The target is an NYN domain-containing protein from Helicobacter bilis: MAVKRPRVAIVFDSENNAAQTRQRITTSMERVLRHGNVVLKAAFGFASKRLQQTYREYGITNYSRNGRIDTQKNIADMRICKYAKEHYREFDCLVIVSDDNDFTPLLTFLKEKGKRVVVYGTQKVGRMLLCESNEYYELRKVCQ

The starting binder is a nanobody: EVQLVESGGGLVQAGGSLRLSCVASGIIVELVAIAWYRQPPGNERDWVATIFGDSTNYADSVKGRFTVSRDNAKNTLYLQMNSLEPEDTATYYCWDYDNEIWGQGTLVTVSS

Predicted structure:
Amino acid sequence: MAVKRPRVAIVFDSENNAAQTRQRITTSMERVLRHGNVVLKAAFGFASKRLQQTYREYGITNYSRNGRIDTQKNIADMRICKYAKEHYREFDCLVIVSDDNDFTPLLTFLKEKGKRVVVYGTQKVGRMLLCESNEYYELRKVCQ
Amino acid sequence: EVQLVESGGGLVQAGGSLRLSCVASGIIVELVAIAWYRQPPGNERDWVATIFGDSTNYADSVKGRFTVSRDNAKNTLYLQMNSLEPEDTATYYCWDYDNEIWGQGTLVTVSS
């Protein structure tokens, strides 16, 4: 196929239930290919050793330094927003893996910049986040 | 039905090279993430390399020596192994992340 595909960024909120298992990361990475050419892959927040290994296998950059969550604030949310706002010129579509309504203003900002915004979440996805997204996908456990 | 079939294993001298093949059916290798893992005798399976879209990623122990590639027309994944060491002796497996399917494996023995 010679058609130029959209550039896709995917970001994982590692401290959110939607992004806390290898299966959910794997499902997200398989589905993200449907949106275009994945140019940015990043994860934020504390991640278990197993999750860190899955990130390595997919080439997902883990921005959680030493896993210190002892700073009381949920810094992962702030880092994701900063990352997306610094890099939006490099992508046409953002996929965020999280249930958290706190990302709703980020989706609004990106849509105002002409970007497509997609949420991969669970059944607990925040209603505001869901409603602001252009597309939503529910991550479920797949037992085979 | 998803199936992965590995081949190309054998006995090779240290410093030598070998190319493994993984022929897939039931999936399109260009559209999915597939990995090579290996299981040394008496040990657990270890991650070797993953291909995902245009991205390739390698375990530190093989980086610079092993190269994963894909032939989309043949729906086949390859692992080119250079500068082989006795520690590379293992059964090598393909792994389909999404369907969680292993191939049957192909044995590589590296003699010193």

The site is mostly helical. It offers charged residues (Arg22, Glu30, Arg56, Glu57 and, on a strand, Lys41) and a largely nonpolar patch (Met29, Leu33, Tyr58). Numbering runs sequentially along each chain, not by an antibody scheme. Structures and outcomes alike are computed, with no lab measurement behind them.

## Step 1: Positions 32 and 50

Changing the binder's valine 32 to lysine and threonine 50 to arginine greatly weakens predicted binding. Val32 only grazes the target, while Thr50 in CDR2 hydrogen bonds to the backbone of target Glu57. The variant has no reliable pose. Arginine may be too long here, but neither change is tested alone.

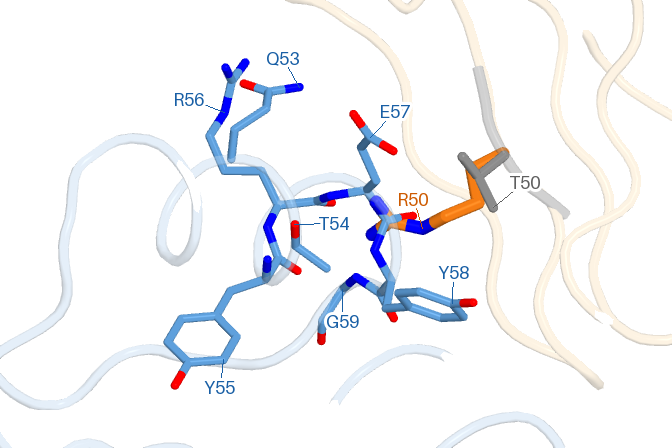
Threonine 50 to arginine, overlaid on the earlier pose near target Glu57, with the old side chain gray, the new one orange and target residues blue. The close-ups each come from a single predicted structure, whose polar contacts are dashed; the description keeps to bonds found in a majority of the models.

## Step 2: Position 32

Once valine 32 to isoleucine is introduced, the modelled interaction persists essentially unaltered. Valine brushes target Glu30 and Leu33, and isoleucine finds no lasting contact, so the working design keeps valine.

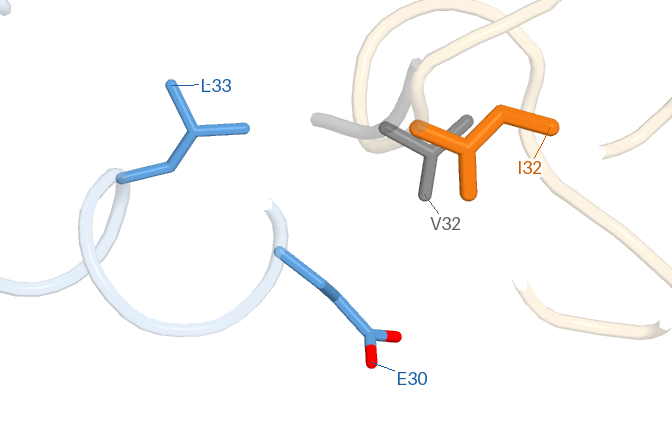
Valine 32 to isoleucine, beside target Glu30 and Leu33.

## Step 3: Position 97

Once tyrosine 97 is changed to lysine, the predicted interaction is severely undermined. This CDR3 tyrosine hydrogen bonds to target Glu57 and rests against target Tyr58. The variant cannot be placed confidently, perhaps because lysine brings positive charge near target Arg22.

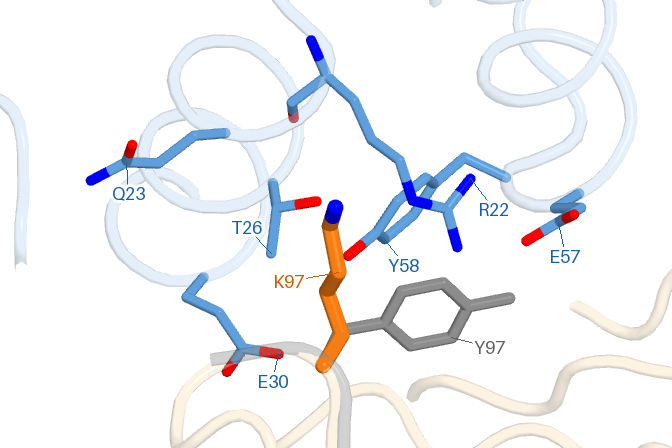
Tyrosine 97 to lysine, overlaid near target Arg22, Glu57 and Tyr58.

## Step 4: Positions 33 and 57

Consider alanine 33 to tyrosine with asparagine 57 to arginine. The prediction is sharply reduced binding. Binder Ala33 lies against target Tyr58, and binder Asn57 hydrogen bonds to the backbone of target Glu57. No dependable pose emerges, and either larger replacement could crowd the interface.

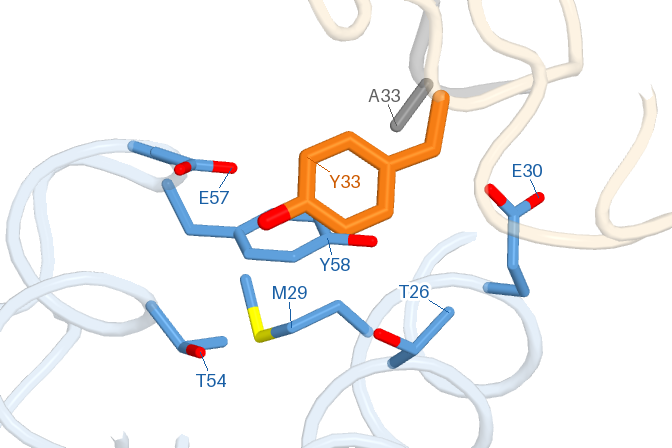
Alanine 33 to tyrosine, overlaid near target Glu30 and Tyr58.

## Step 5: Position 52

The expected binding outcome for phenylalanine 52 to proline, against the working design, is a large loss. The CDR2 ring covers target Met29, Leu33, Val38 and Tyr58. Proline, which yields no trustworthy pose, probably cannot fill that space and may distort the loop.

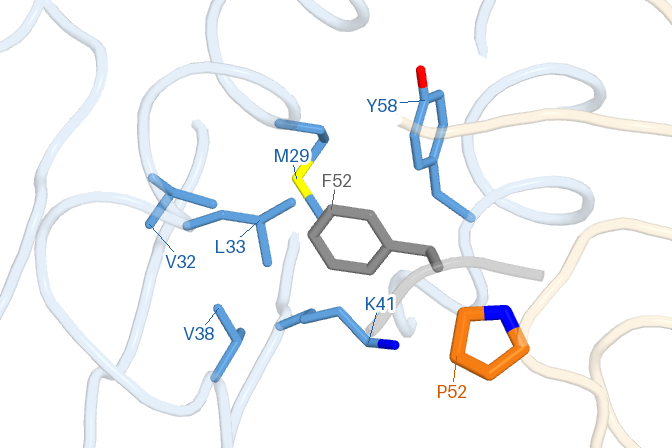
Phenylalanine 52 to proline, overlaid near target Met29, Leu33 and Tyr58.

## Step 6: Position 55

With serine 55 to leucine, predicted binding suffers badly. Ser55 in CDR2 hydrogen bonds to target Lys41, which a leucine side chain cannot do. The variant's placement is uncertain, but the position seems to prefer something small and polar.

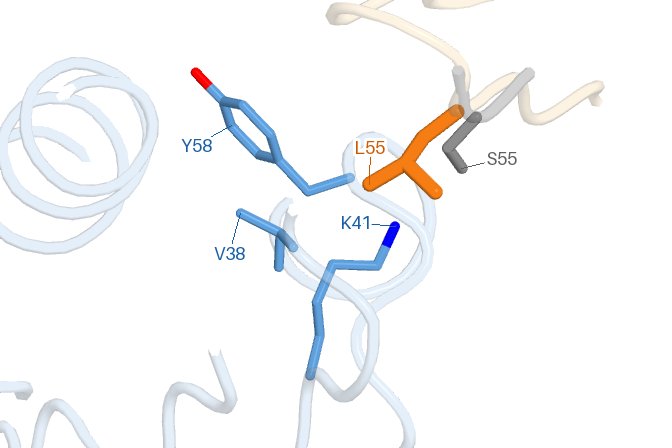
Serine 55 to leucine, overlaid near target Val38 and Lys41.

## Step 7: Position 52

Phenylalanine 52 to tryptophan leaves predicted binding about unchanged. Tryptophan retains the old contacts, reaches target Val32 and Lys41, and hydrogen bonds to the backbone of target Met29. The extra contacts bring no clear advantage, so phenylalanine stays.

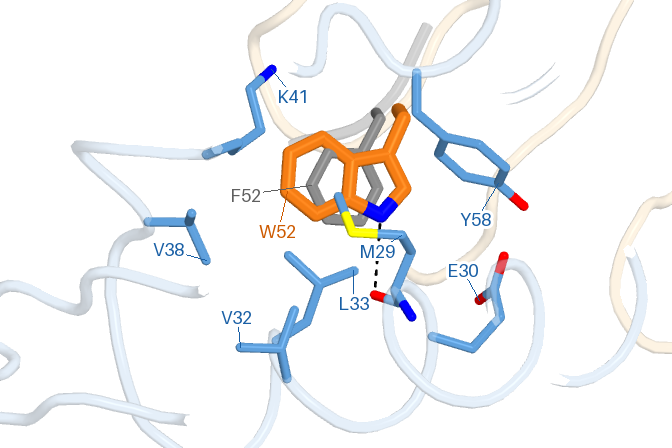
Phenylalanine 52 to tryptophan, among target Met29, Leu33, Lys41 and Tyr58.

## Step 8: Position 52

Once phenylalanine 52 to tyrosine is introduced, the computed interaction weakens drastically. Only a hydroxyl is added, yet no convincing pose remains. Since tryptophan fits, size alone is an unlikely cause. The target's nonpolar patch may bury the hydroxyl without offering it a partner.

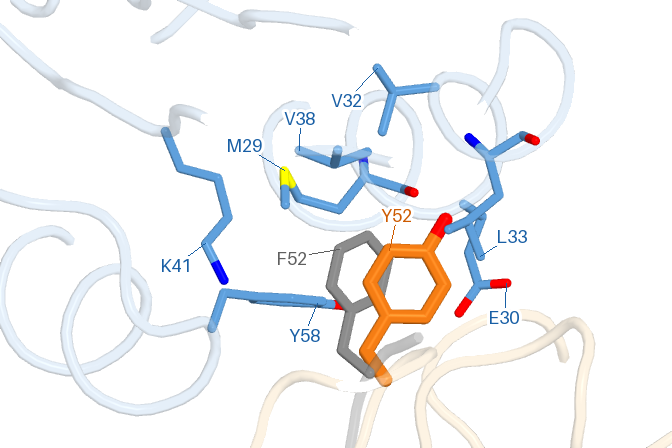
Phenylalanine 52 to tyrosine, overlaid near target Met29, Leu33 and Val38.

## Step 9: Positions 32 and 95

Once we change valine 32 to glycine and tryptophan 95 to aspartate, the predicted interaction is undermined. Position 32 stays marginal. Binder Trp95 skims target Arg22, but aspartate holds no contact despite its complementary charge. Binder Asn57 also loses its hydrogen bond to target Glu57's backbone, suggesting that one or both changes unsettle the loops.

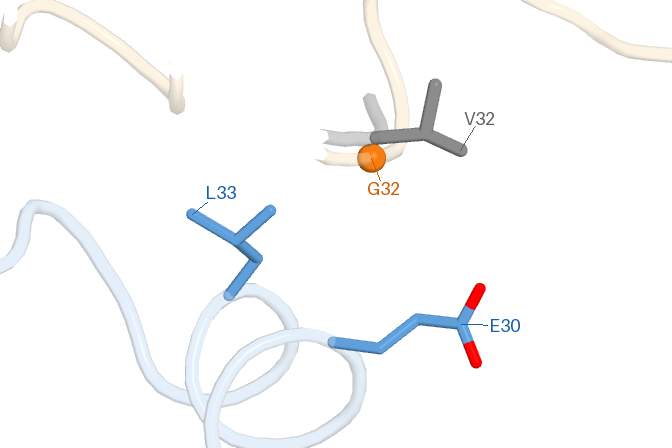
Valine 32 to glycine, beside target Glu30 and Leu33.

## Step 10: Positions 31 and 55

Consider leucine 31 to serine with serine 55 to isoleucine. The prediction is greatly reduced binding. Binder Leu31 hardly meets the target, whereas Ser55 bonds to target Lys41. The variant has no reliable pose, and step 6 makes the nonpolar residue at 55 the likelier cause.

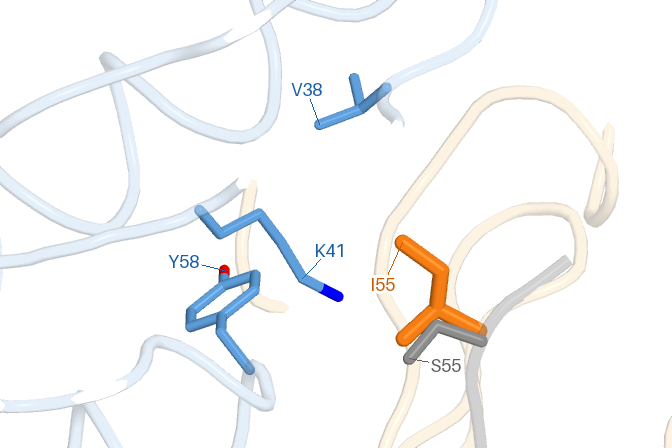
Serine 55 to isoleucine, overlaid near target Val38 and Lys41.

## Step 11: Positions 56 and 97

The expected binding outcome for threonine 56 to isoleucine with tyrosine 97 to asparagine is a large loss. Binder Thr56 has no persistent contact, while Tyr97 engages target Glu57 and Tyr58. The variant cannot be placed with confidence, and neither change can be blamed individually.

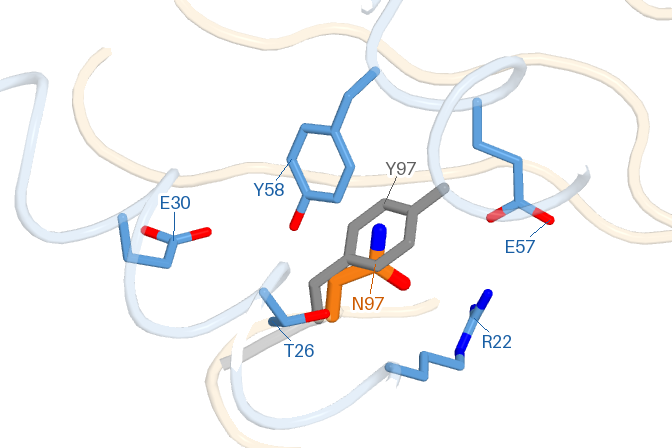
Tyrosine 97 to asparagine, overlaid near target Arg22, Glu57 and Tyr58.

## Step 12: Position 98

With aspartate 98 to arginine, predicted binding improves. The CDR3 aspartate sits against target Glu30, acid beside acid. Arginine keeps that contact and adds a salt bridge, plausibly turning repulsion into attraction. Arg98 enters the working design.

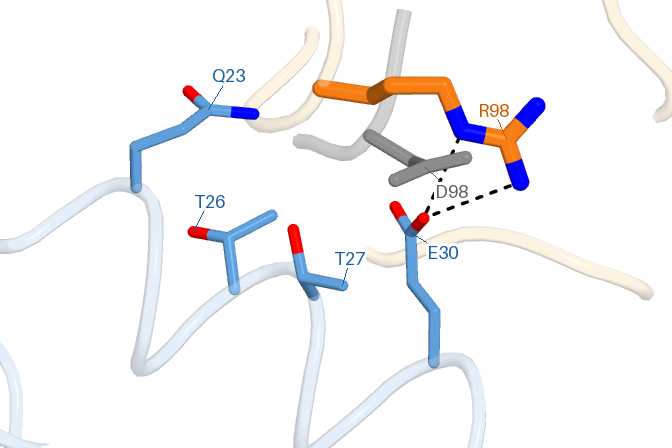
Aspartate 98 to arginine, beside target Thr26 and Glu30.

## Step 13: Positions 33 and 53

Changing alanine 33 to tyrosine and glycine 53 to tyrosine greatly weakens predicted binding. Binder position 33 still meets target Tyr58, and position 53 still lacks a stable contact. Binder Phe52, however, loses target Met29 and Tyr58, so the added bulk may push it off its patch.

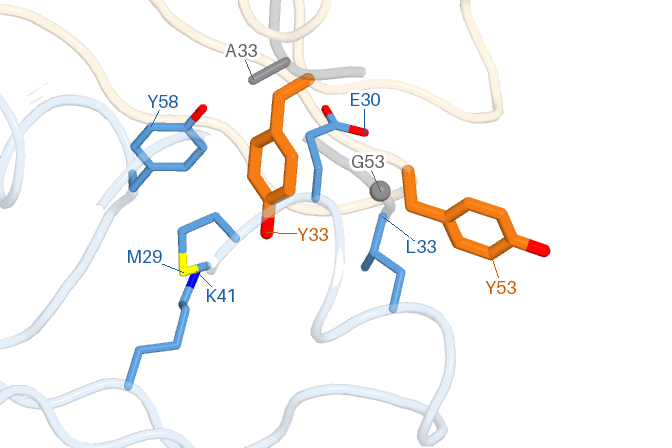
Alanine 33 to tyrosine and glycine 53 to tyrosine, near target Met29, Leu33 and Tyr58.

## Step 14: Positions 52 and 98

Once phenylalanine 52 to glutamate and arginine 98 to tyrosine are introduced, the modelled interaction weakens severely. No dependable pose is found. One change offers a charge to the target's nonpolar patch, and the other removes the salt bridge to target Glu30. Either could be costly.

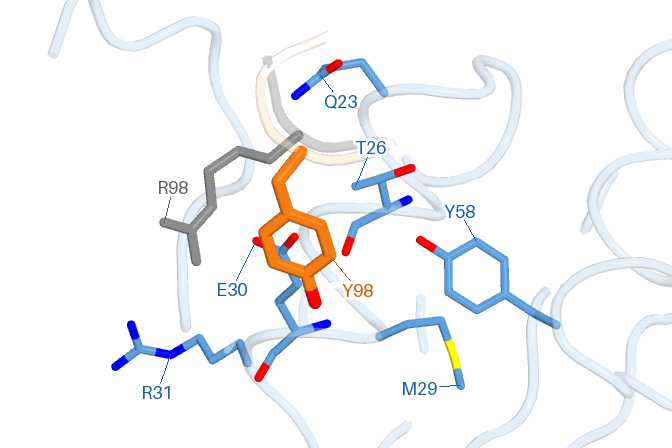
Arginine 98 to tyrosine, overlaid near target Thr26 and Glu30.

## Step 15: Positions 32 and 100

Once we change valine 32 to isoleucine and glutamate 100 to aspartate, the predicted interaction is strengthened. Position 32 still grazes target Glu30, and position 100 loses its faint contact with target Gln23. Binder Phe52 and Asn57 gain packing against target Glu30 and Glu57, respectively, while binder Tyr37 and Thr50 lose hydrogen bonds. These contacts do not clearly explain the gain. Both changes carry forward.

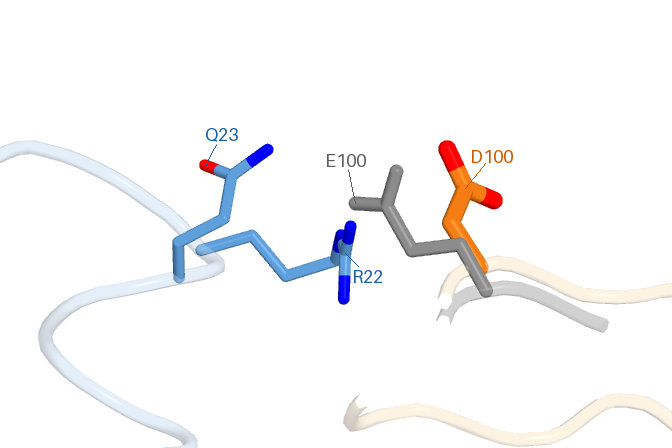
Glutamate 100 to aspartate, near target Arg22 and Gln23.

## Step 16: Positions 53 and 97

The expected binding outcome for glycine 53 to glutamine with tyrosine 97 to asparagine is a gain. Binder Gln53 reaches target Leu33, where glycine had no lasting contact. Asn97 trades tyrosine's contacts for hydrogen bonds to target Arg22, Thr26 and Tyr58, while binder Tyr37 and Thr50 gain contacts with target Glu57.

Both changes join the working design. Asn97 also appears in the loss at step 11, so its value may depend on the residues that accompany it.

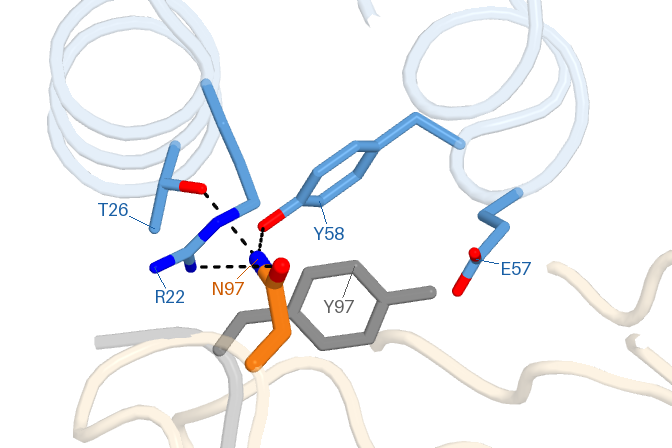
Tyrosine 97 to asparagine, among target Arg22, Thr26, Glu57 and Tyr58.

## Step 17: Position 31

With leucine 31 to lysine, predicted binding is essentially unaffected. Both side chains merely brush target Glu30, and the opposite charges form no salt bridge. The working design keeps leucine.

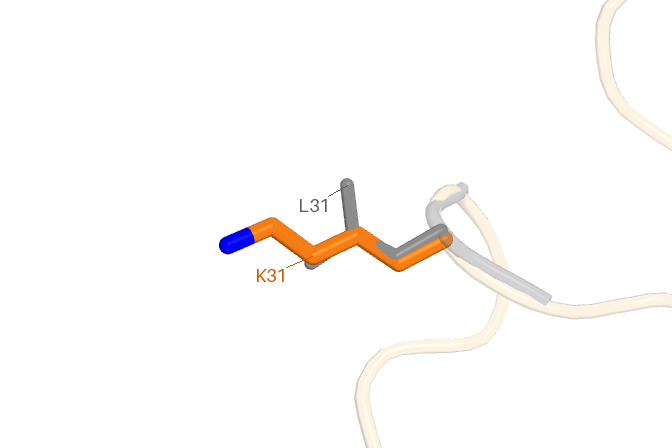
Leucine 31 to lysine, with no target residue close enough to draw.

## What the target asks of a binder

The best design comes from step 16 and is predicted to bind far better than the start, with a confidently modelled interface. It carries Ile32, Gln53, Asn97, Arg98 and Asp100.

Its sequence is: EVQLVESGGGLVQAGGSLRLSCVASGIIVELIAIAWYRQPPGNERDWVATIFQDSTNYADSVKGRFTVSRDNAKNTLYLQMNSLEPEDTATYYCWDNRNDIWGQGTLVTVSS

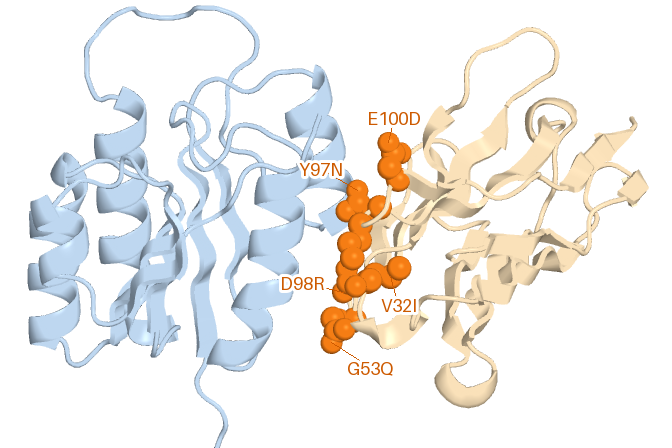
The whole final complex, with the target pale blue, the binder pale orange and side chains that differ from the start as orange spheres.

The predictions favor phenylalanine or tryptophan at binder position 52, covering target Met29, Leu33 and Tyr58. In the best design, a small Ala33 and Gln53 share that patch.

Around it, they favor complementary polar side chains. Binder Arg98 pairs with target Glu30, and Asn97 hydrogen bonds to target Arg22, Thr26 and Tyr58. In the final model, target Arg22 also rests against binder Trp95 and forms a salt bridge with binder Asp100. Binder Tyr37, Trp47, Thr50 and Asn57 surround target Glu57.

The predictions disfavor proline or tyrosine at binder position 52, lysine at 97, and a larger nonpolar replacement for Ser55. Bulky residues at 33, 50 and 57 also look risky, although that evidence comes only from paired changes.